# Fitting a minibinder to a Casimicrobium huifangae transporter

The target, a transporter from Casimicrobium huifangae or perhaps one domain of it: MAWLSANAAAAAEPTETLRNHYNDPFVRVTNAIAACPLPRGPFMTEREAQAEAHPRIERGTTCFMAGKCKEPNAYRYDARIAERAQAAVVDAVRETPALAKSSVWLTVQRRFVFAQGCVGDRRQIAQWEALLRAVPDVEYVSADFAVGSTAKQFQRVPYPVMPTGNAKLP

The starting 80-residue binder: MLTNKEKFRKIIKKVYKKIKNKEIKNEKDYAKELEKHGLDAQQLIALGAAKAKKDGKKPEFSDYVNAFIDFADSFGIDLE

Folding the sequences together gives this model.
């Protein structure tokens, strides 16, 4: 069930609406842990989106500046990465069925893959990171998992930054 | 041989020159020129719109130009 359908009165707060303002790919790749809460993922308020406008364009350019991308817009890779990541999960689950005992969402942003959700076993975390890092064009993988079911609220995916004056991004 | 940093500087200066020469006069032509060079037109337009909205205004072309100047300045590119 979509997270917006739970309780109209509770969902109708007088505060800001969450939207995927930048249309970053957000996909659920496994769904076996029903109690695992939906991550906030790429969803943000309008205020957050406005605050991110300048950093977002800067960070989308760094791949080109480093010679790793064909154009100064790394976000153009994200749709293809999301497709290939979904396929990689299907293949990984077929090879290692225990990985399906999880509820995992992926956000793709400027060739970064952010995996959030619940895994069945702590040892799966490294397996998830490895399979996602192997997807072509992926620059960085960030995993934020709980083991088993959780009441944890998964935060909006971050924009990882390097210290000022150094362009060493993972 | 040109590095990607030098290619980027040339792209930015070329776009700005077309703005100054009035070859680019509106959002549509701006977006088209940005996309021609592989720049993130959607984000640059959003950046300019965010600045205008912060001031309680509807975006005008000058807002996009100012956002482009700020973007170039983030990379230390002199637009003179």

The target's site runs along a helical stretch from Glu46 to Met65, bordered by Tyr22, Pro72 through Arg76, and the tail around Leu169. Every structure and every verdict on binding here is computed, not measured. Each mutant is built on and compared with the baseline, the best design so far. Mutated residues are the binder's, and the partners they touch are the target's.

## The binder's loop and neighbouring helices

Q: Leu39, in a binder loop, rests on the target's Pro72. With aspartate in its place, is predicted binding tightened or loosened?

A: Greatly loosened, by the look of it, and the binder cannot be placed reliably. A charge probably suits the nonpolar proline ring poorly.

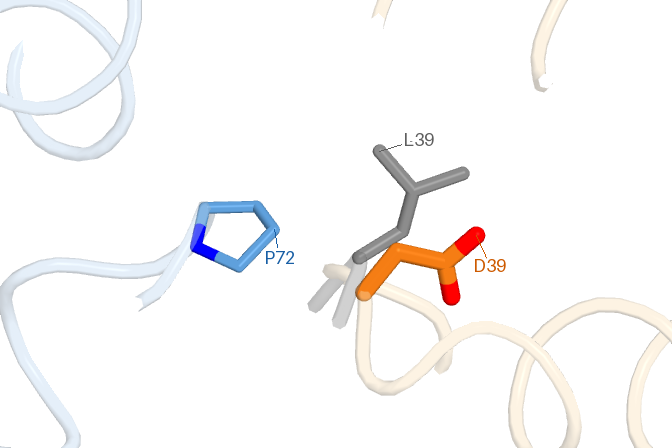
Aspartate in place of Leu39 near Pro72, with the old side chain gray, the new one orange and target residues blue. Only one of the repeated predictions is pictured each time, with dashes for its possible hydrogen bonds; some don't hold up in repeat predictions, and the text doesn't count them.

Q: Glu35 and Lys53 form salt bridges with Arg76 and Glu46, respectively, while Gly38 grazes the Pro72 region. What would you anticipate from glutamine in place of Glu35 and Gly38, and asparagine in place of Lys53?

A: A predicted decline. Gln38 meets Glu71 and Pro72, but both bridges vanish, probably the greater loss.

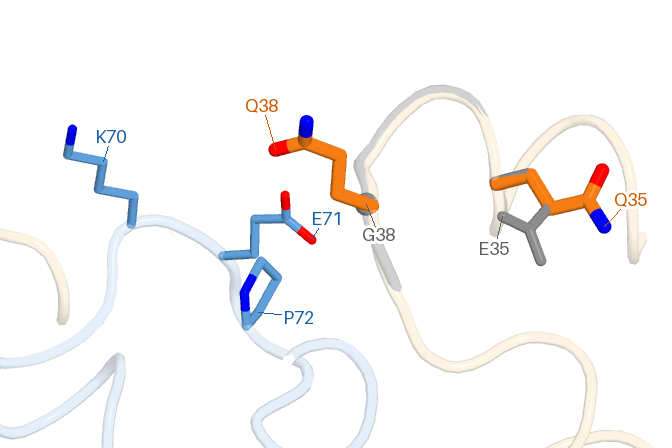
Glutamines in place of Gly38 and Glu35, with Lys70, Glu71 and Pro72, the old binder overlaid on the new pose.

Q: Gln43 touches Tyr22 and Ile57, Ala50 brushes Gln50, and Ser74 hydrogen-bonds to His54 and Glu58. Would skipping glycine in place of Gln43 and Ala50, with glutamate in place of Ser74, mean missing a better binder?

A: Yes, it is predicted to bind better and becomes the baseline. The binder's Gln42 now reaches Tyr22 and the His21 backbone, although Glu74 sits near the like-charged Glu58. Helix 3 may settle closer, but no single mutation can take credit.

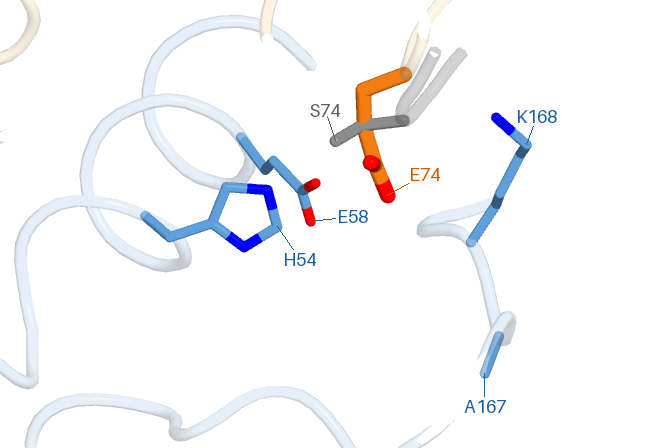
Glutamate in place of Ser74, with His54, Glu58, Ala167 and Lys168.

Q: Leu39 lies against Pro72, and Asp73 has no consistent partner. Does tyrosine in place of Leu39, with tryptophan in place of Asp73, lose affinity?

A: Yes, predicted affinity falls sharply. Tyr39 still meets Pro72 and Trp73 finds no lasting partner, so the contacts leave this unexplained.

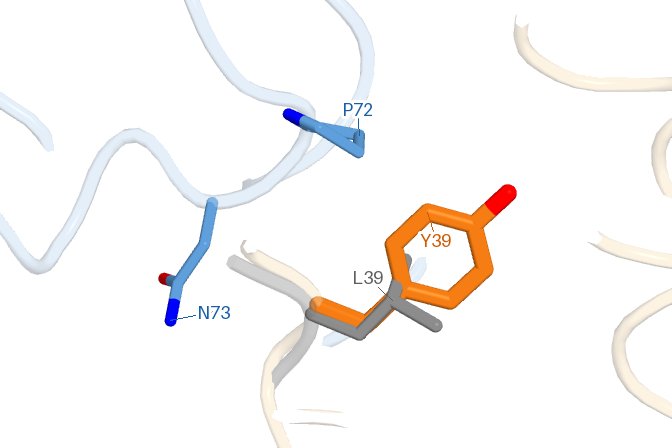
Tyrosine in place of Leu39, with Pro72 and Asn73.

Q: Gly43 skims Ile57, Lys53 pairs with Glu46, and Glu74 adjoins Glu58. With leucine in place of Gly43, histidine in place of Lys53 and lysine in place of Glu74, is modelled binding tightened or loosened?

A: Apparently much loosened. Leu43 reaches Tyr22, Ala53, Arg56 and Ile57, but the Glu46 bridge and the contacts of the binder's Gln42 disappear. Leucine may prop the helix away.

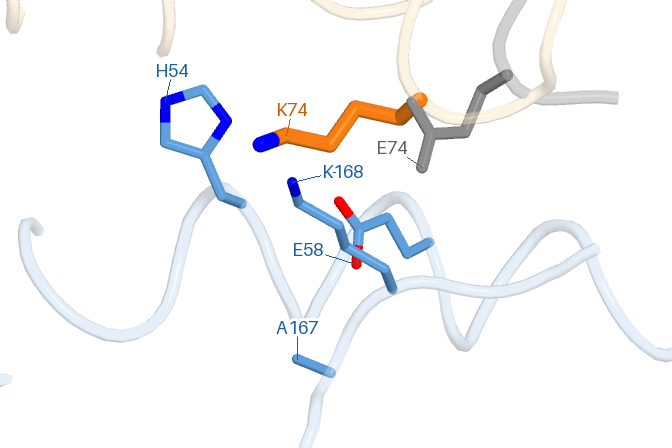
Lysine in place of Glu74, with His54, Glu58, Ala167 and Lys168.

## Around the binder's position 40

Q: Phe8 nestles among Thr61, Phe64, Met65 and Pro72; Leu39 touches Pro72, and Asp40 touches Asn73. What would you expect from tyrosine in place of Phe8, arginine in place of Leu39 and phenylalanine in place of Asp40?

A: A steep predicted decline, with no trustworthy pose. Polar groups may disrupt the nonpolar patch, though the mutations cannot be separated.

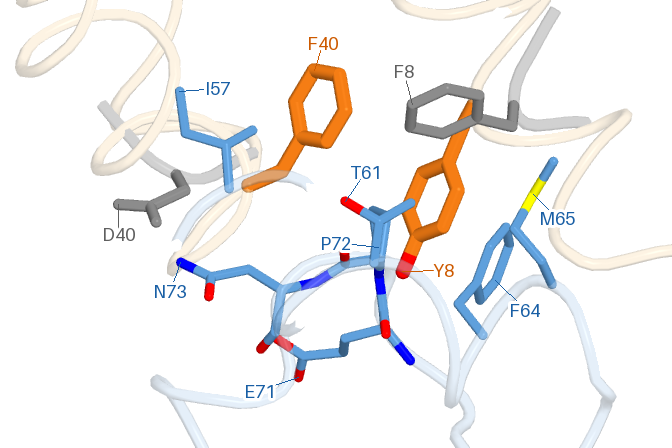
Tyrosine in place of Phe8 and phenylalanine in place of Asp40, overlaid on the earlier pose near Ile57, Phe64, Pro72 and Asn73.

Q: Asp40 touches Asn73, and Gly50 hardly reaches Gln50. Would dropping valine in place of Asp40, with lysine in place of Gly50, mean missing a better binder?

A: No, predicted binding declines. Val40 adds Ile57, Gly60 and Tyr75, and Lys50 meets Gln50, but the binder's Phe8 leaves Phe64. The contacts offer no clear cause.

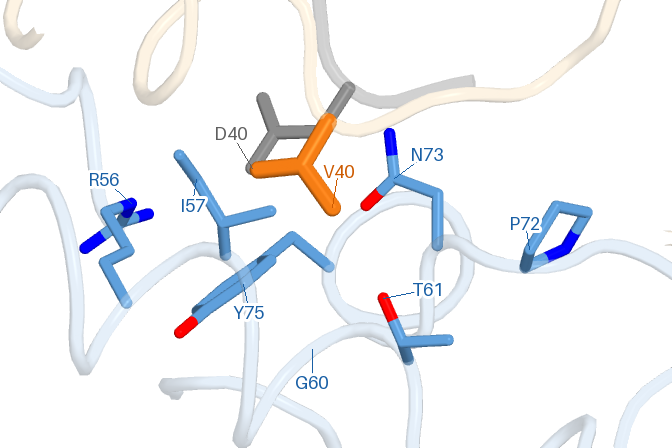
Valine in place of Asp40, with Ile57, Gly60, Asn73 and Tyr75.

Q: Asn4 hydrogen-bonds to the Phe64 backbone, Asp40 touches Asn73, and Leu47 covers Ala53 and His54. Is affinity lost with lysine in place of Asn4, tyrosine in place of Asp40 and glutamine in place of Leu47?

A: Yes, in the prediction. Tyr40 gains a hydrogen bond to Arg56, but Lys4 lacks the backbone bond and Gln47 leaves Ala53. Either loss could contribute.

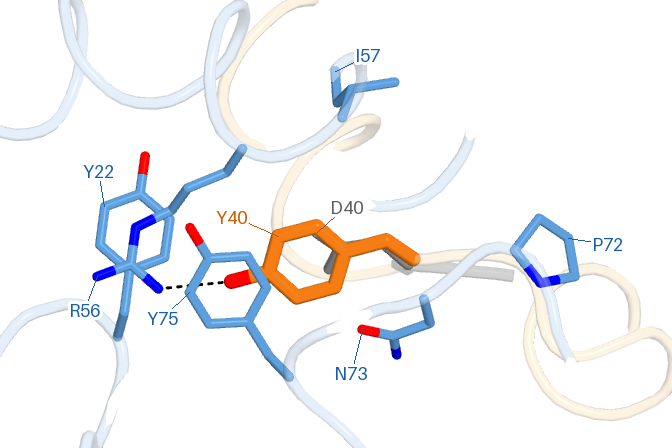
Tyrosine in place of Asp40, with Arg56, Ile57, Asn73 and Tyr75.

## Ile57 and the Phe64–Met65 patch

Q: Leu44, in helix 3, leans on Ile57. With phenylalanine in its place, is predicted binding tightened or loosened?

A: Tightened, it seems, and this becomes the baseline. Phe44 keeps Ile57, while the binder's Lys7 reaches Phe64, its Phe71 reaches His54, and its Leu39 backbone hydrogen-bonds to Asn73. Some other contacts lapse, suggesting that the larger ring reseats the binder.

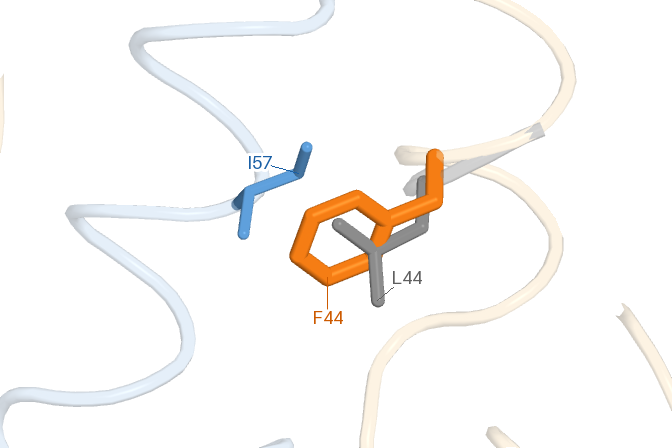
Phenylalanine in place of Leu44, with Ile57.

Q: Asn4 bonds to the Phe64 backbone, and Gly43 skims Tyr22, Ala53 and Ile57. What would you anticipate from glutamine in place of Asn4 and phenylalanine in place of Gly43?

A: A large predicted decline. Gln4 preserves the bond, so suspicion falls on Phe43, which presses against Tyr22, Arg56, Ile57 and Tyr75. The binder's Leu39 also loses its bond to Asn73.

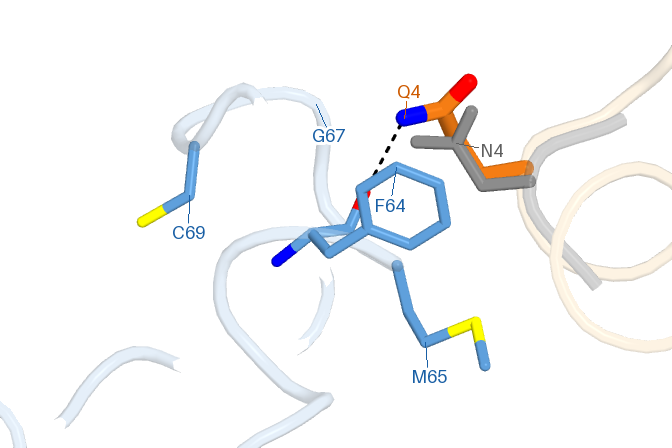
Glutamine in place of Asn4, with Phe64, Met65, Gly67 and Cys69.

Q: Lys5 touches Met65 and Leu169, while His37 grazes Pro72. Would omitting isoleucine in place of Lys5, with asparagine in place of His37, mean missing a better binder?

A: Yes, computed binding improves, making this the baseline. Ile5 meets Met65 and Pro170, and the binder's Ile11 reaches Pro72. Those greasy neighbours plausibly prefer isoleucine, though Asn37 may also contribute.

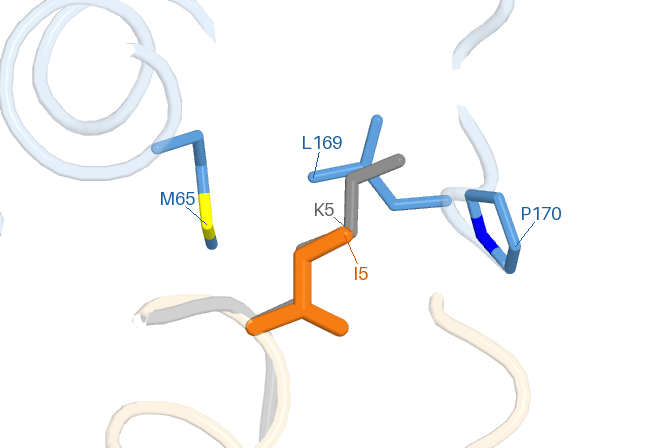
Isoleucine in place of Lys5, with Met65, Leu169 and Pro170.

## The binder's helices 3 and 4

Q: Leu47 covers Ala53, His54 and Ile57, and Phe75 touches Glu58 and Leu169. Does histidine in place of Leu47, with aspartate in place of Phe75, lose affinity?

A: No, predicted affinity is roughly preserved, and the baseline stays. His47 retains Ala53 and His54. Asp75 approaches the like-charged Glu58, perhaps offset by a new backbone hydrogen bond with Leu169.

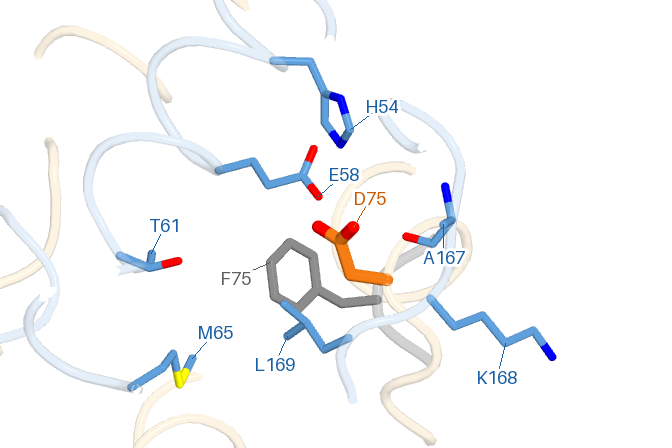
Aspartate in place of Phe75, with His54, Glu58 and Leu169.

Q: Gly43 only grazes Tyr22, Ala53, Arg56 and Ile57. With isoleucine in its place, is modelled binding tightened or loosened?

A: Severely loosened. Ile43 engages those residues and Tyr75, but the binder's Asp40 loses a salt bridge with Arg56, and its Leu39 loses the Asn73 bond. This lone mutation suggests that bulk here displaces the neighbouring loop.

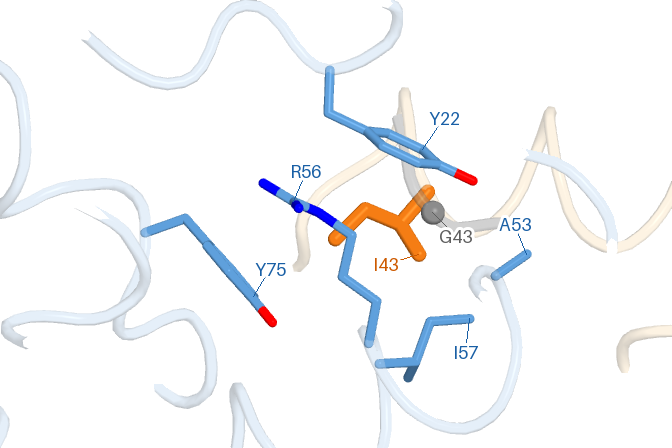
Isoleucine in place of Gly43, with Tyr22, Ala53, Arg56, Ile57 and Tyr75.

Q: Gly43 skims that same surface, Ala49 brushes Gln50, and Phe75 touches Glu58 and Leu169. What would you expect from arginine in place of Gly43, serine in place of Ala49 and isoleucine in place of Phe75?

A: A large predicted decline. Arg43 pairs with Asp24 but nears the positive Arg56, whose bridge to the binder's Asp40 breaks. Crowding is again the likely culprit.

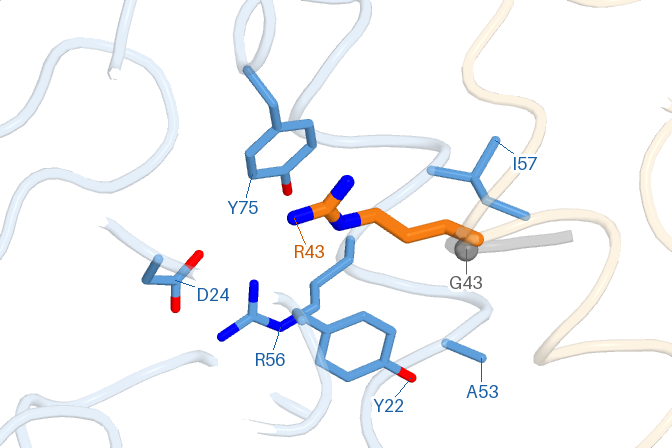
Arginine in place of Gly43, with Tyr22, Asp24, Arg56 and Ile57.

## The target's tail, His54 and Arg76

Q: Ile5 rests on Met65 and Pro170. Would passing over valine in its place mean missing a better binder?

A: No, it is predicted to bind about the same, so isoleucine stays. Val5 keeps these partners and adds Leu169; either branched nonpolar side chain apparently serves.

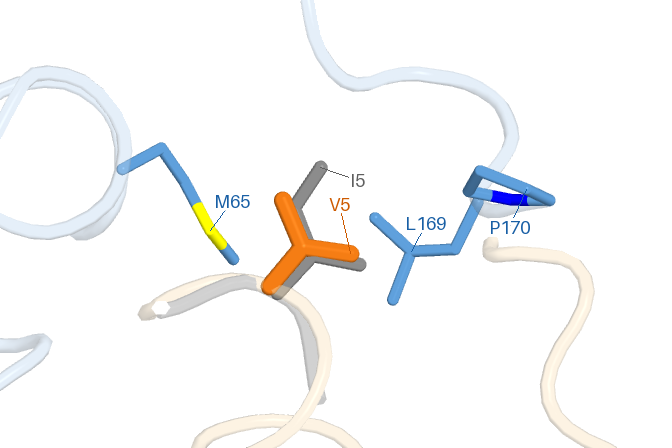
Valine in place of Ile5, with Met65, Leu169 and Pro170.

Q: Glu74 now hydrogen-bonds to His54. Does arginine in its place lose affinity?

A: No, computed affinity holds, and glutamate stays. Arg74 touches His54 without the bond, suggesting that neither bond nor charge matters much.

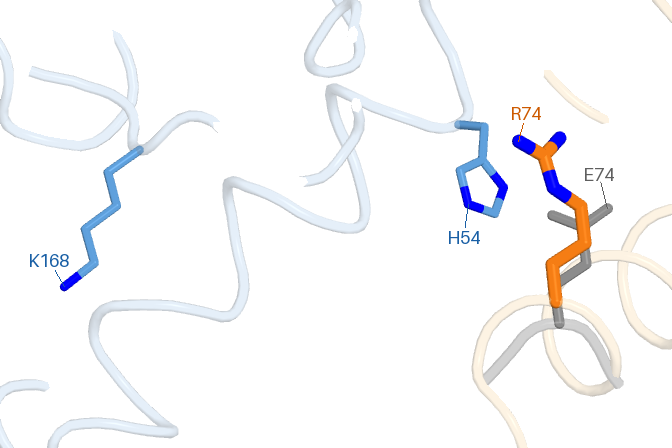
Arginine in place of Glu74, with His54 and Lys168.

Q: Glu35 holds Arg76 through a salt bridge and a backbone hydrogen bond. With aspartate in its place, is predicted binding tightened or loosened?

A: Seemingly neither, so the baseline stands. Asp35 keeps both interactions; charge appears to matter more than length.

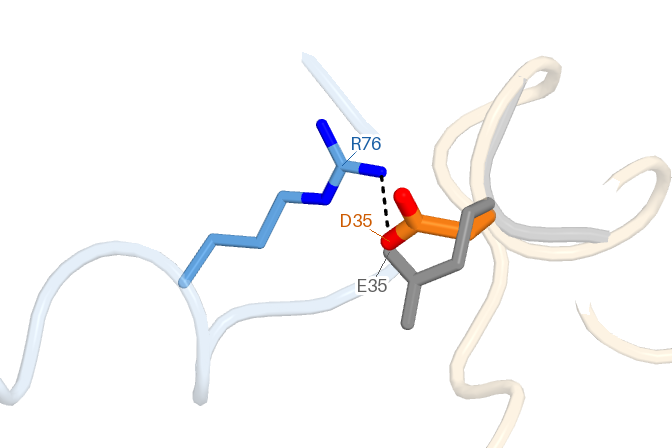
Aspartate in place of Glu35, with Arg76.

Q: Glu35 grips Arg76, and Leu47 covers Ala53, His54 and Ile57. What would you anticipate from alanine in place of Glu35 and isoleucine in place of Leu47?

A: A predicted decline. Ile47 keeps its partners, whereas Ala35 releases Arg76 and the binder's Asp40 loses Arg56. The missing bridges are the likelier cause.

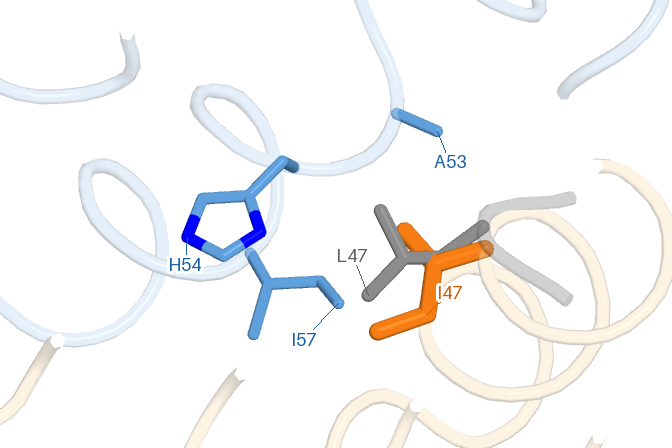
Isoleucine in place of Leu47, with Ala53, His54 and Ile57.

## What this target wants

The best design carries Ile5, Asn37, Gly43, Phe44, Gly50 and Glu74. It has a confidently modelled interface and is predicted to bind far better than the start.

Its sequence: MLTNIEKFRKIIKKVYKKIKNKEIKNEKDYAKELEKNGLDAQGFIALGAGKAKKDGKKPEFSDYVNAFIDFADEFGIDLE

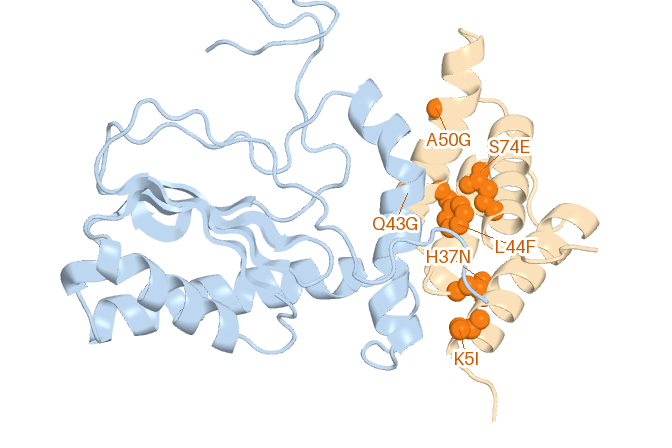
The final complex, target pale blue and binder pale orange, with side chains changed from the start as orange spheres.

The predictions favor a nonpolar centre, with the binder's Phe44, Leu47 and Phe71 around the target's Ile57. They favor isoleucine or valine at binder position 5 beside Met65, where the binder's Phe8 also rests and its Asn4 bonds to the neighbouring Phe64 backbone.

Around this centre, they favor an acid at binder position 35 for Arg76 and, less certainly, Asp40 for Arg56 and Lys53 for Glu46. Binder positions 74 and 75 appear tolerant.

Above all, the predictions favor keeping the binder's Leu39 and Gly43. Avoid a charge at 39 and bulk at 43, however many new contacts it offers.